# A nanobody against the HisH subunit of imidazole glycerol phosphate synthase

A loop glutamate distinguishes this site on HisH, a subunit of imidazole glycerol phosphate synthase from Shouchella clausii. In the starting model, two arginines and a tyrosine of the nanobody converge on its carboxylate. Every structure and effect described here is computed rather than measured, with outcomes resting on how the predicted interface is rated.

Target sequence: MIGIIDYGMGNLHSVSKALERLAIPYFISSDGEELAKAKALILPGVGAFPDAMNILTQTNVQPFLDNWVAENKPLLGICLGMQLLFESSNEHQPTAGLGYLPGRVERFSGTTAEGHAYKVPHMGWNKLEFHRPTPLTEGVPDGYVYFVHSYVVRTETDIVVASSDYYQSVPAIVQKGQVYGMQFHPEKSSTVGMALLKRFGQLVEGN

Starting nanobody: DVQLQASGGGSVQAGGSLRLSCVASQNISSIVLSGWYRQVPGSQRERVALIKSRGTIYAGSVEGRFTISRDNAKNSIYLQMNNLKPEDSAVYYCRAFIDSDYWGQGTQVTVSS

Predicted complex (target, then binder):
Amino acid sequence: MIGIIDYGMGNLHSVSKALERLAIPYFISSDGEELAKAKALILPGVGAFPDAMNILTQTNVQPFLDNWVAENKPLLGICLGMQLLFESSNEHQPTAGLGYLPGRVERFSGTTAEGHAYKVPHMGWNKLEFHRPTPLTEGVPDGYVYFVHSYVVRTETDIVVASSDYYQSVPAIVQKGQVYGMQFHPEKSSTVGMALLKRFGQLVEGN
Amino acid sequence: DVQLQASGGGSVQAGGSLRLSCVASQNISSIVLSGWYRQVPGSQRERVALIKSRGTIYAGSVEGRFTISRDNAKNSIYLQMNNLKPEDSAVYYCRAFIDSDYWGQGTQVTVSS
């Protein structure tokens, strides 16, 4: 059974409907004792990095997650939830993240090396380029996923499972041990997104 | 602007110890997080240790041997490195995240077998 962390910042409905469509058992909770009974956790998120970290710290979700990760249990961050897994962000104000993954979160510059403007946020369908095989991506078809974000992760190449191009390399899927992240919205990414969520559910079931 | 001065590197035989220091040019009471990173020529810079208000994080390869600490009164960030191994040889960079990221100039650590 997968636990979806409800800390007040995220579109839990879309993620829940995707899991229901895949017939993956799940529950939603804000309580660490209930969440501790899950086999894997999803950390969703929309909104601002500092607001999310403030809530995680004040509600004691952060200490619970620290222990969860130290026990090498599966954790998947989606969109803002992926960014929270990193060390820091400069969104609105300097903020420390959860720090489970090496790297930091910064805004797209909005300007190419030649000085040409480009749109921020990165919004729309973009192609995934897979870089290394992992169990999470086994059997997942090539294709497009849906992005909507103004801030991008800068991280080590050895944790980047898949990337997209948007005037720079964009880490789209990351993994280190049992900590997973997806910058796009898999619940809104049609065939490719559903395949990825299905693989995550299968890994939780022990395969 | 904050400037970081890294020091304490040097040459040591395997099994030895070194203590790296990173001194800020002015009061850094508002540090959000700080850390130590290392780089071998031709490789990416990798995280060694991170200290934030709520705990510390270590690379698996150094856990139990290295200890990061911070002394706000001295505007300093330290890395105590014990039981050094040849694979620890690298340039070590300190980092302080305040209003932006600030990096030290690096200090060379060389561990001979």

Numbering is sequential along each chain, not by an antibody scheme. All changes are in the binder, and each variant is built on and compared with the parent sequence, the best design so far.

## 1. Ile57Tyr/Asp101Trp

Ile57 in CDR2 rests on target Gly99, while Asp101 in CDR3 pairs with target Arg104, near the like-charged Glu106. The predicted loss is large, and the model cannot place the binder reliably. Added bulk or the missing charge could be responsible.

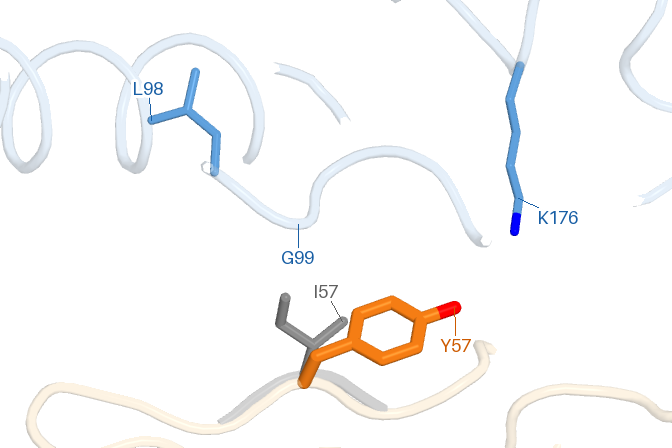
Ile57Tyr laid onto the parent's pose near target Leu98, Gly99 and Lys176, with the old side chain gray, the new one orange and target residues blue. Dashes in these pictures mark polar contacts in a single prediction; the text follows the consensus of the predictions, so the two can differ.

## 2. Lys52Trp/Arg54Trp

In CDR2, Lys52 hydrogen-bonds to the target backbone at Gly97 and Leu98, and Arg54 lies against target Pro63. This variant scores far below the parent, with no dependable pose. Rigid indoles probably substitute poorly for flexible, charged side chains here.

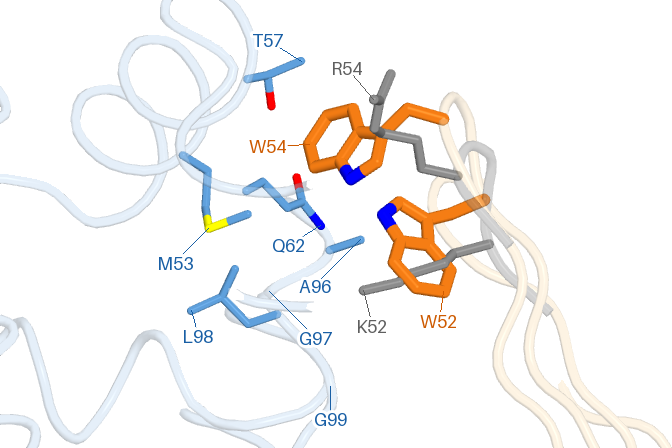
Lys52Trp and Arg54Trp near target Thr57, Gln62 and Ala96 through Gly99.

## 3. Ile57Thr/Arg95Gly

Ile57 covers target Gly99, and CDR3's Arg95 forms a salt bridge with the site's glutamate, Glu87, and a hydrogen bond with target Ser88. The pair is predicted to be severely damaging, leaving the placement uncertain. Removing a partner of Glu87 is a plausible cause, though threonine may contribute.

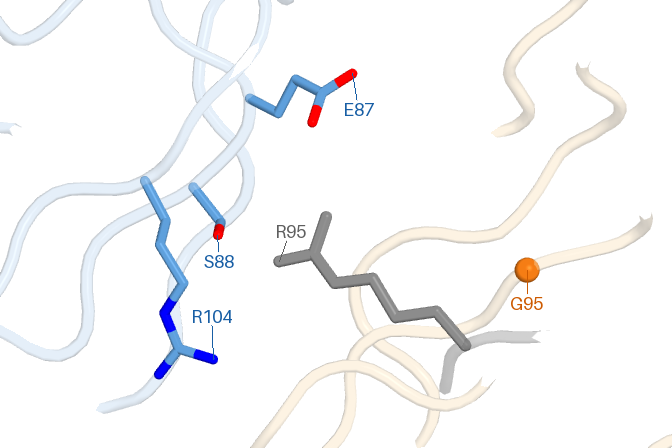
Arg95Gly beside target Glu87, Ser88 and Arg104.

## 4. Val32Trp/Phe97His

Val32 in CDR1 contacts target Pro94, Thr95 and Ala96; Phe97 in CDR3 spans target Ser88, Ser89, Asn90 and Pro94. A large predicted loss follows, without a trustworthy pose. Tryptophan may crowd this loop, or histidine may be too polar against the proline.

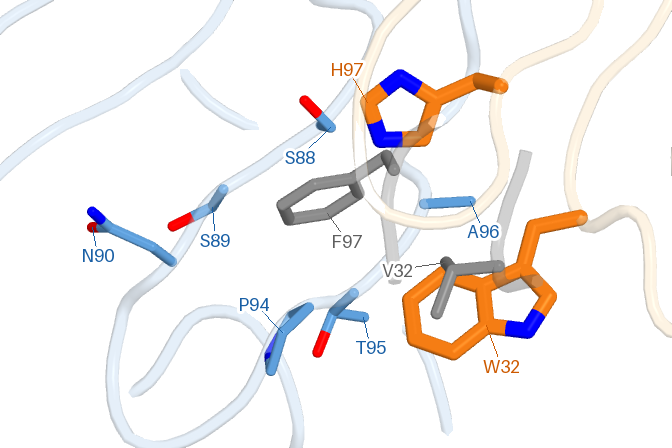
Val32Trp and Phe97His beside target Ser88 through Asn90 and Pro94 through Ala96.

## 5. Leu33Ile/Ile57Met

Leu33 in CDR1 sits against target Ser88 and Ala96, and Ile57 against target Gly99. The result falls far below the parent, and no clear binding mode emerges. Both side chains stay hydrophobic, so shape may matter at one or both positions.

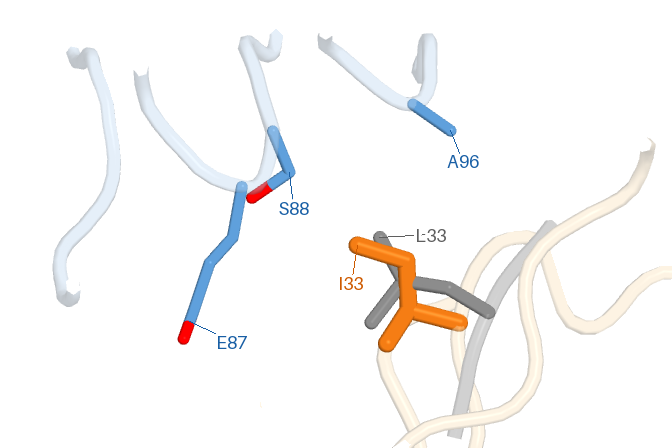
Leu33Ile near target Glu87, Ser88 and Ala96.

## 6. Leu50Ile/Ile57Trp

Leu50 in CDR2 flanks target Glu87, while Ile57 meets target Gly99. These changes are predicted to be very damaging. With no reliable complex to inspect, the shifted branch and the large ring cannot be judged separately.

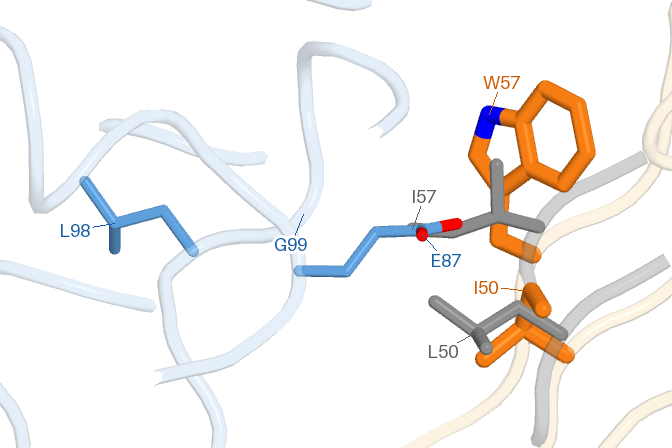
Leu50Ile and Ile57Trp near target Glu87, Leu98 and Gly99.

## 7. Leu33Ile/Asp101Tyr

Leu33 touches target Ser88 and Ala96, and Asp101 bridges to target Arg104. The variant scores below the parent and again lacks a convincing pose. Each change echoes an earlier loss, so either the branching or the lost acid could matter.

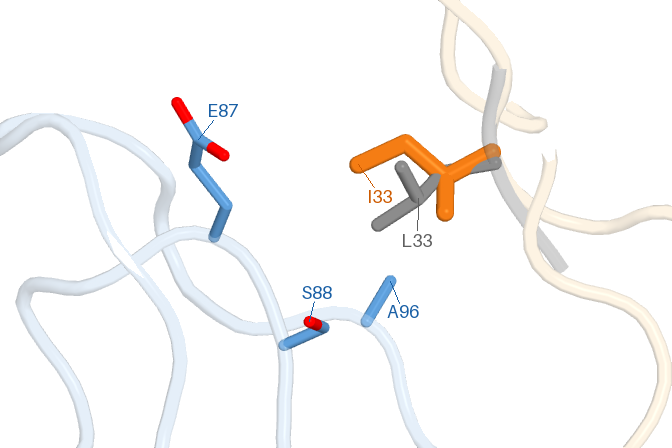
Leu33Ile laid onto the parent's pose beside target Glu87, Ser88 and Ala96.

## 8. Arg54Gly/Asp99Thr

Arg54 leans on target Pro63, and CDR3's Asp99 only grazes target Pro94. The changes are predicted to be tolerated, scoring about level with the parent, which is retained.

Gly54 brushes target Gln62 and Asp66, and Thr99 stays peripheral. Binder Lys52 gains contact with target Ala96, while Gln44, Lys52 and Arg95 each lose a hydrogen bond. Neither replaced side chain seems essential in this background.

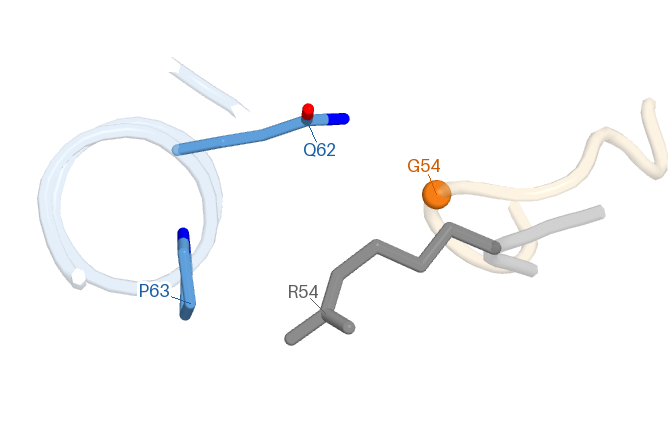
Arg54Gly near target Gln62 and Pro63.

## 9. Ile57Val/Asp99Met

Binder Ile57 lies on target Gly99, while binder Asp99 skims target Pro94. The predicted loss is large and the pose unresolved. Since position 99 has just accepted threonine, suspicion falls on valine, although methionine is not cleared.

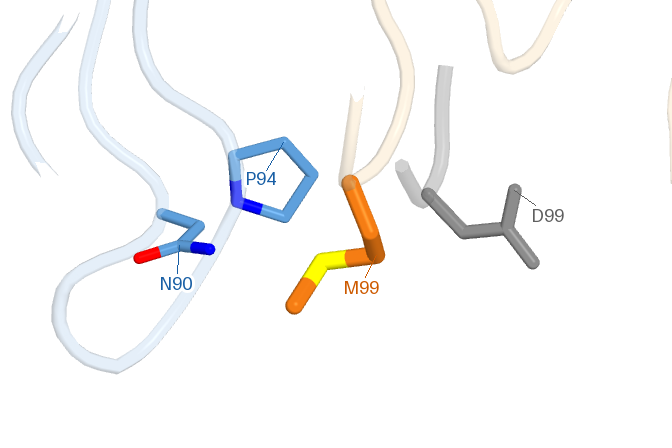
Asp99Met near target Asn90 and Pro94.

## 10. Ser53Pro/Phe97Leu

Ser53 in CDR2 has no consistent target contact, whereas Phe97 covers target Ser88 through Asn90 and Pro94. This combination is predicted to be advantageous and becomes the parent sequence.

Pro53 now meets target Ala96, and Leu97 keeps only Pro94. Binder Leu33 leaves target Ser88, and Lys52 loses its bond to target Gly97. Proline may stiffen CDR2 while adding a nonpolar contact, but the two changes share the credit.

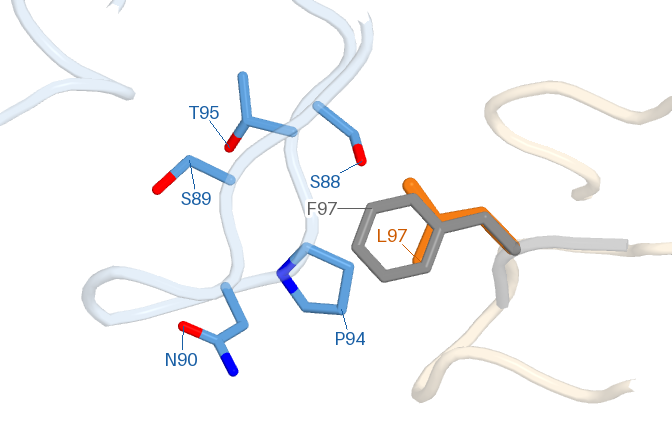
Phe97Leu beside target Ser88 through Asn90, Pro94 and Thr95.

## 11. Ile57Val/Leu97Ile

Ile57 contacts target Gly99, and the newly installed Leu97 contacts target Pro94. The variant scores far below its parent and cannot be positioned with confidence. Every replacement of Ile57 has accompanied a large loss, suggesting a strict shape preference, though none was tested alone.

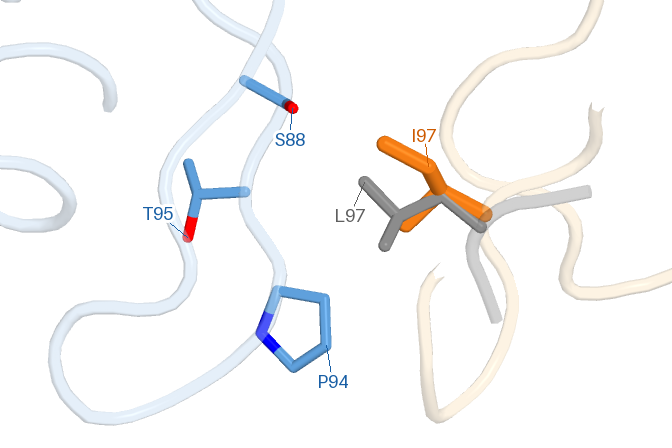
Leu97Ile near target Ser88, Pro94 and Thr95.

## 12. Leu33Ala/Leu97Ala

The two leucines rest on target Ala96 and Pro94, respectively. Shortening both gives a predicted loss.

Ala33 scarcely reaches target Glu87, Ala97 scarcely reaches target Ser88, and binder Pro53 leaves target Ala96. New contacts from binder Gln44, Leu50 and Lys52 apparently cannot replace the nonpolar cover over this loop.

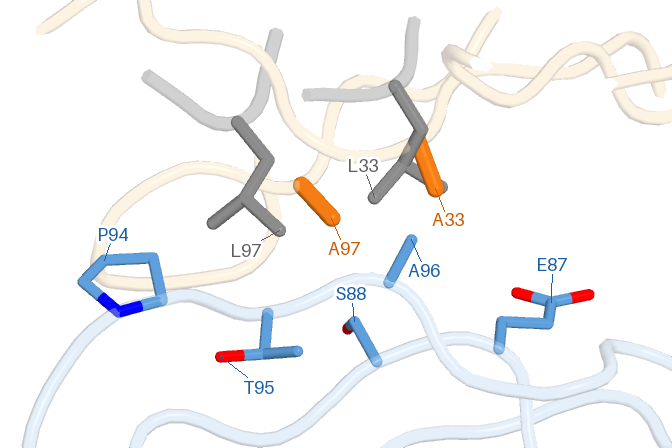
Leu33Ala and Leu97Ala near target Glu87, Ser88 and Pro94 through Ala96.

## 13. Arg54Tyr/Arg95Thr

Arg54 now lies against target Gln62, while Arg95 binds target Glu87 and Ser88. The pair is predicted to be damaging.

Tyr54 settles on target Thr57, and Thr95 makes only a glancing contact with target Arg104. The missing Glu87 salt bridge is the likelier cause, consistent with the loss in the Arg95Gly variant.

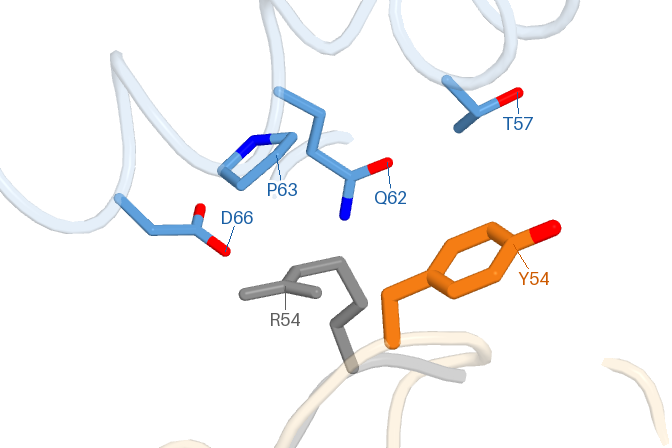
Arg54Tyr near target Thr57, Gln62, Pro63 and Asp66.

## 14. Lys52Arg/Asp101Glu

In this parent, Lys52 hydrogen-bonds to the backbone of target Leu98, and Asp101 only brushes target Arg104. The predicted gain is large, and both changes join the parent sequence.

Arg52 keeps the backbone bond and adds a salt bridge to target Asp66, a double role suited to its broad guanidinium group. Binder Arg54 gains hydrogen bonds to target Asn60 and the Thr57 backbone, and Leu33 reaches target Glu87. Glu101 remains marginal near target Ser88 and Arg104, so the contacts point toward Arg52 without isolating it.

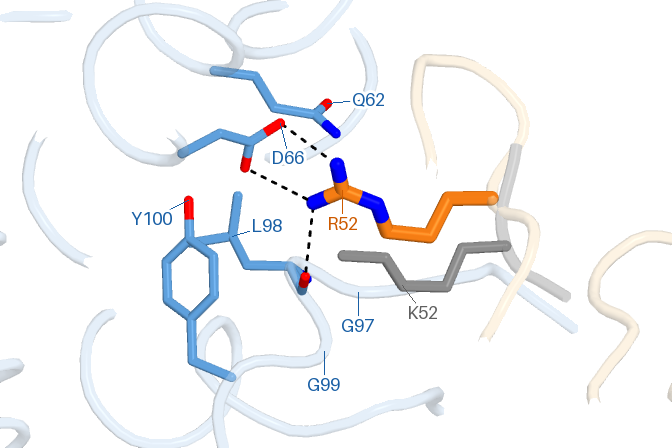
Lys52Arg beside target Gln62, Asp66 and Gly97 through Tyr100.

## 15. Leu33Phe/Ser100Gly

Leu33 touches target Glu87 and Ala96; Ser100 in CDR3 makes no steady contact. This variant scores below the parent.

Phe33 keeps both contacts and adds target Ser88, while Gly100 stays unengaged. The contacts do not explain the drop; a poorly fitting ring or a looser CDR3 might.

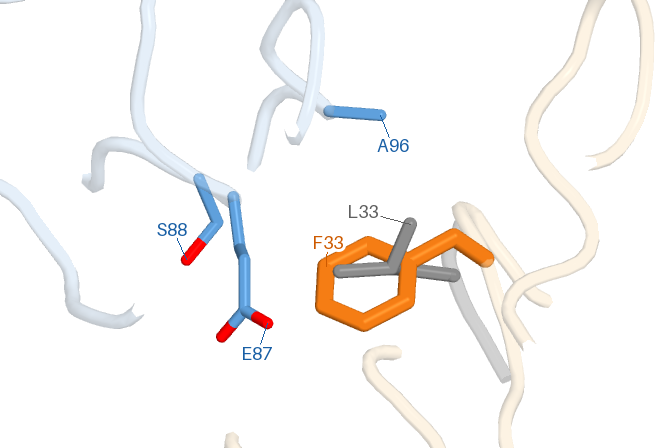
Leu33Phe beside target Glu87, Ser88 and Ala96.

## 16. Leu33Phe/Arg54Gly

Leu33 lies on target Glu87 and Ala96. Arg54 hydrogen-bonds to target Thr57, Asn60 and, through its own backbone, Gln62, and also touches Pro63. Replacing both brings a predicted loss.

Phe33 again adds target Ser88, but Gly54 gives up those bonds. Binder Arg52 and Pro53 pick up target Gln62, while Leu50 leaves target Glu87 and Pro53 leaves target Ala96. Arg54 may matter more now that it is better connected, although phenylalanine could account for the result.

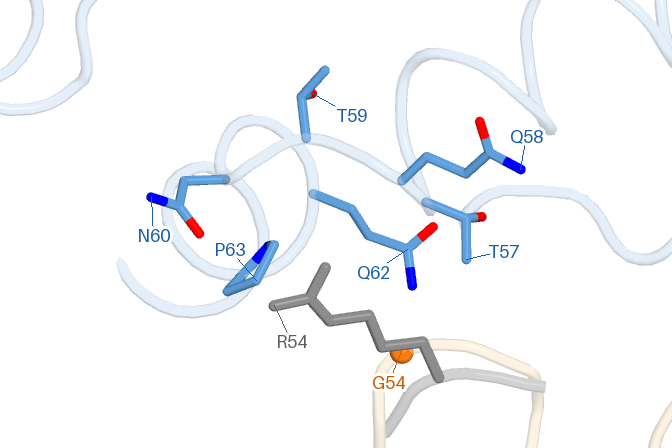
Arg54Gly near target Thr57 through Asn60, Gln62 and Pro63.

## 17. Leu33Phe/Thr56Ala

Leu33 contacts target Glu87 and Ala96, while Thr56 in CDR2 has no regular target partner. The outcome is a large predicted loss.

Phe33 adds target Ser88 as before, and Ala56 stays clear. Binder Arg54 packs against target Asn60, but Gln44 loses target Glu156 and Ile57 loses target Tyr100. Phenylalanine recurs in three losses and probably fits poorly; Thr56 may also help position its neighbor, Ile57.

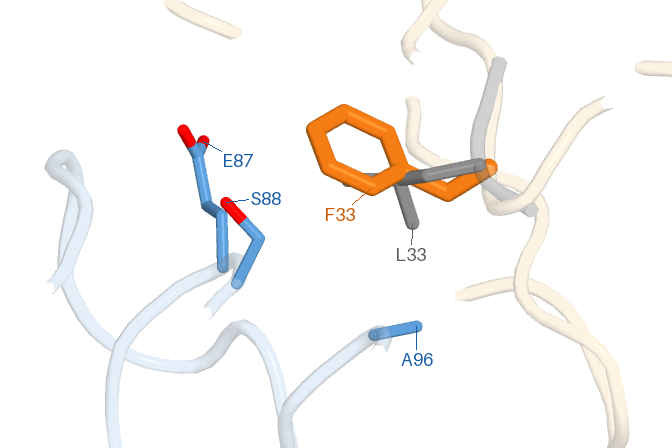
Leu33Phe against target Glu87, Ser88 and Ala96.

## 18. Arg52Lys/Arg54Gly

Arg52 links target Asp66 with the Leu98 backbone, and Arg54 engages target Thr57, Asn60, Gln62 and Pro63. The variant scores far below the parent.

Lys52 retains the salt bridge but merely rests against Leu98, and Gly54 disengages. Binder Ile57 loses target Tyr100, while Pro53 bonds to target Gln62 and Glu101 meets target Arg104. Charge pairing with Asp66 thus seems insufficient without the surrounding hydrogen bonds.

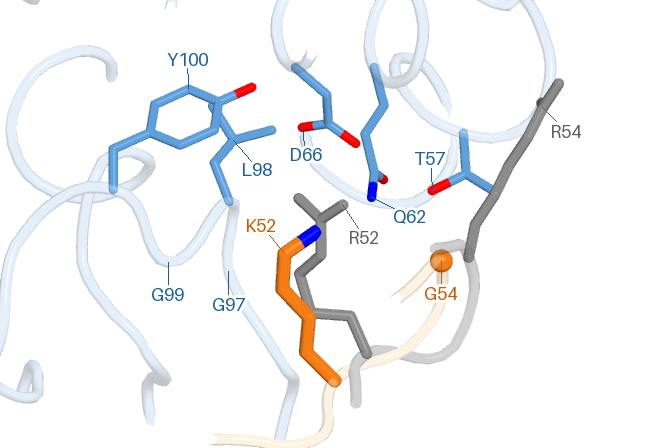
Arg52Lys and Arg54Gly near target Thr57, Gln62, Asp66 and Gly97 through Tyr100.

## What the target asks of a binder

Variant 14 is the best overall, carrying Lys52Arg/Ser53Pro/Phe97Leu/Asp101Glu. It scores far above the start, with a moderately confident predicted interface.

Final nanobody: DVQLQASGGGSVQAGGSLRLSCVASQNISSIVLSGWYRQVPGSQRERVALIRPRGTIYAGSVEGRFTISRDNAKNSIYLQMNNLKPEDSAVYYCRALIDSEYWGQGTQVTVSS

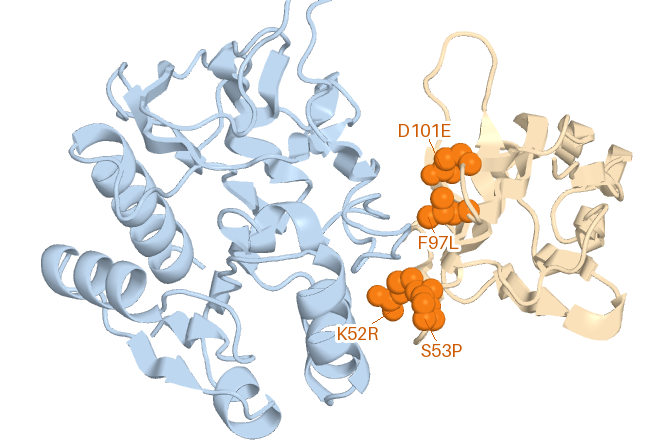
The final complex, with the target pale blue, the binder pale orange and side chains that differ from the start as orange spheres.

The predictions favor surrounding target Glu87 with positive charge and hydrogen-bond donors: Arg95, together with framework Arg47 and Tyr37, neither of which was varied. In CDR2 they favor Arg52, spanning target Asp66 and the Leu98 backbone, and alongside it Arg54, bonding to target Thr57, Asn60 and Gln62.

Over target Pro94 through Ala96, the preference is for modest nonpolar side chains: Val32, Leu33, Pro53 and Leu97. Ile57, against target Tyr100, appears best left alone. The predictions discourage tryptophans at the positions tried, phenylalanine at binder position 33, trimming both leucines to alanine and removing Arg95. Because the changes came in pairs, these preferences are firmer for combinations than for single residues.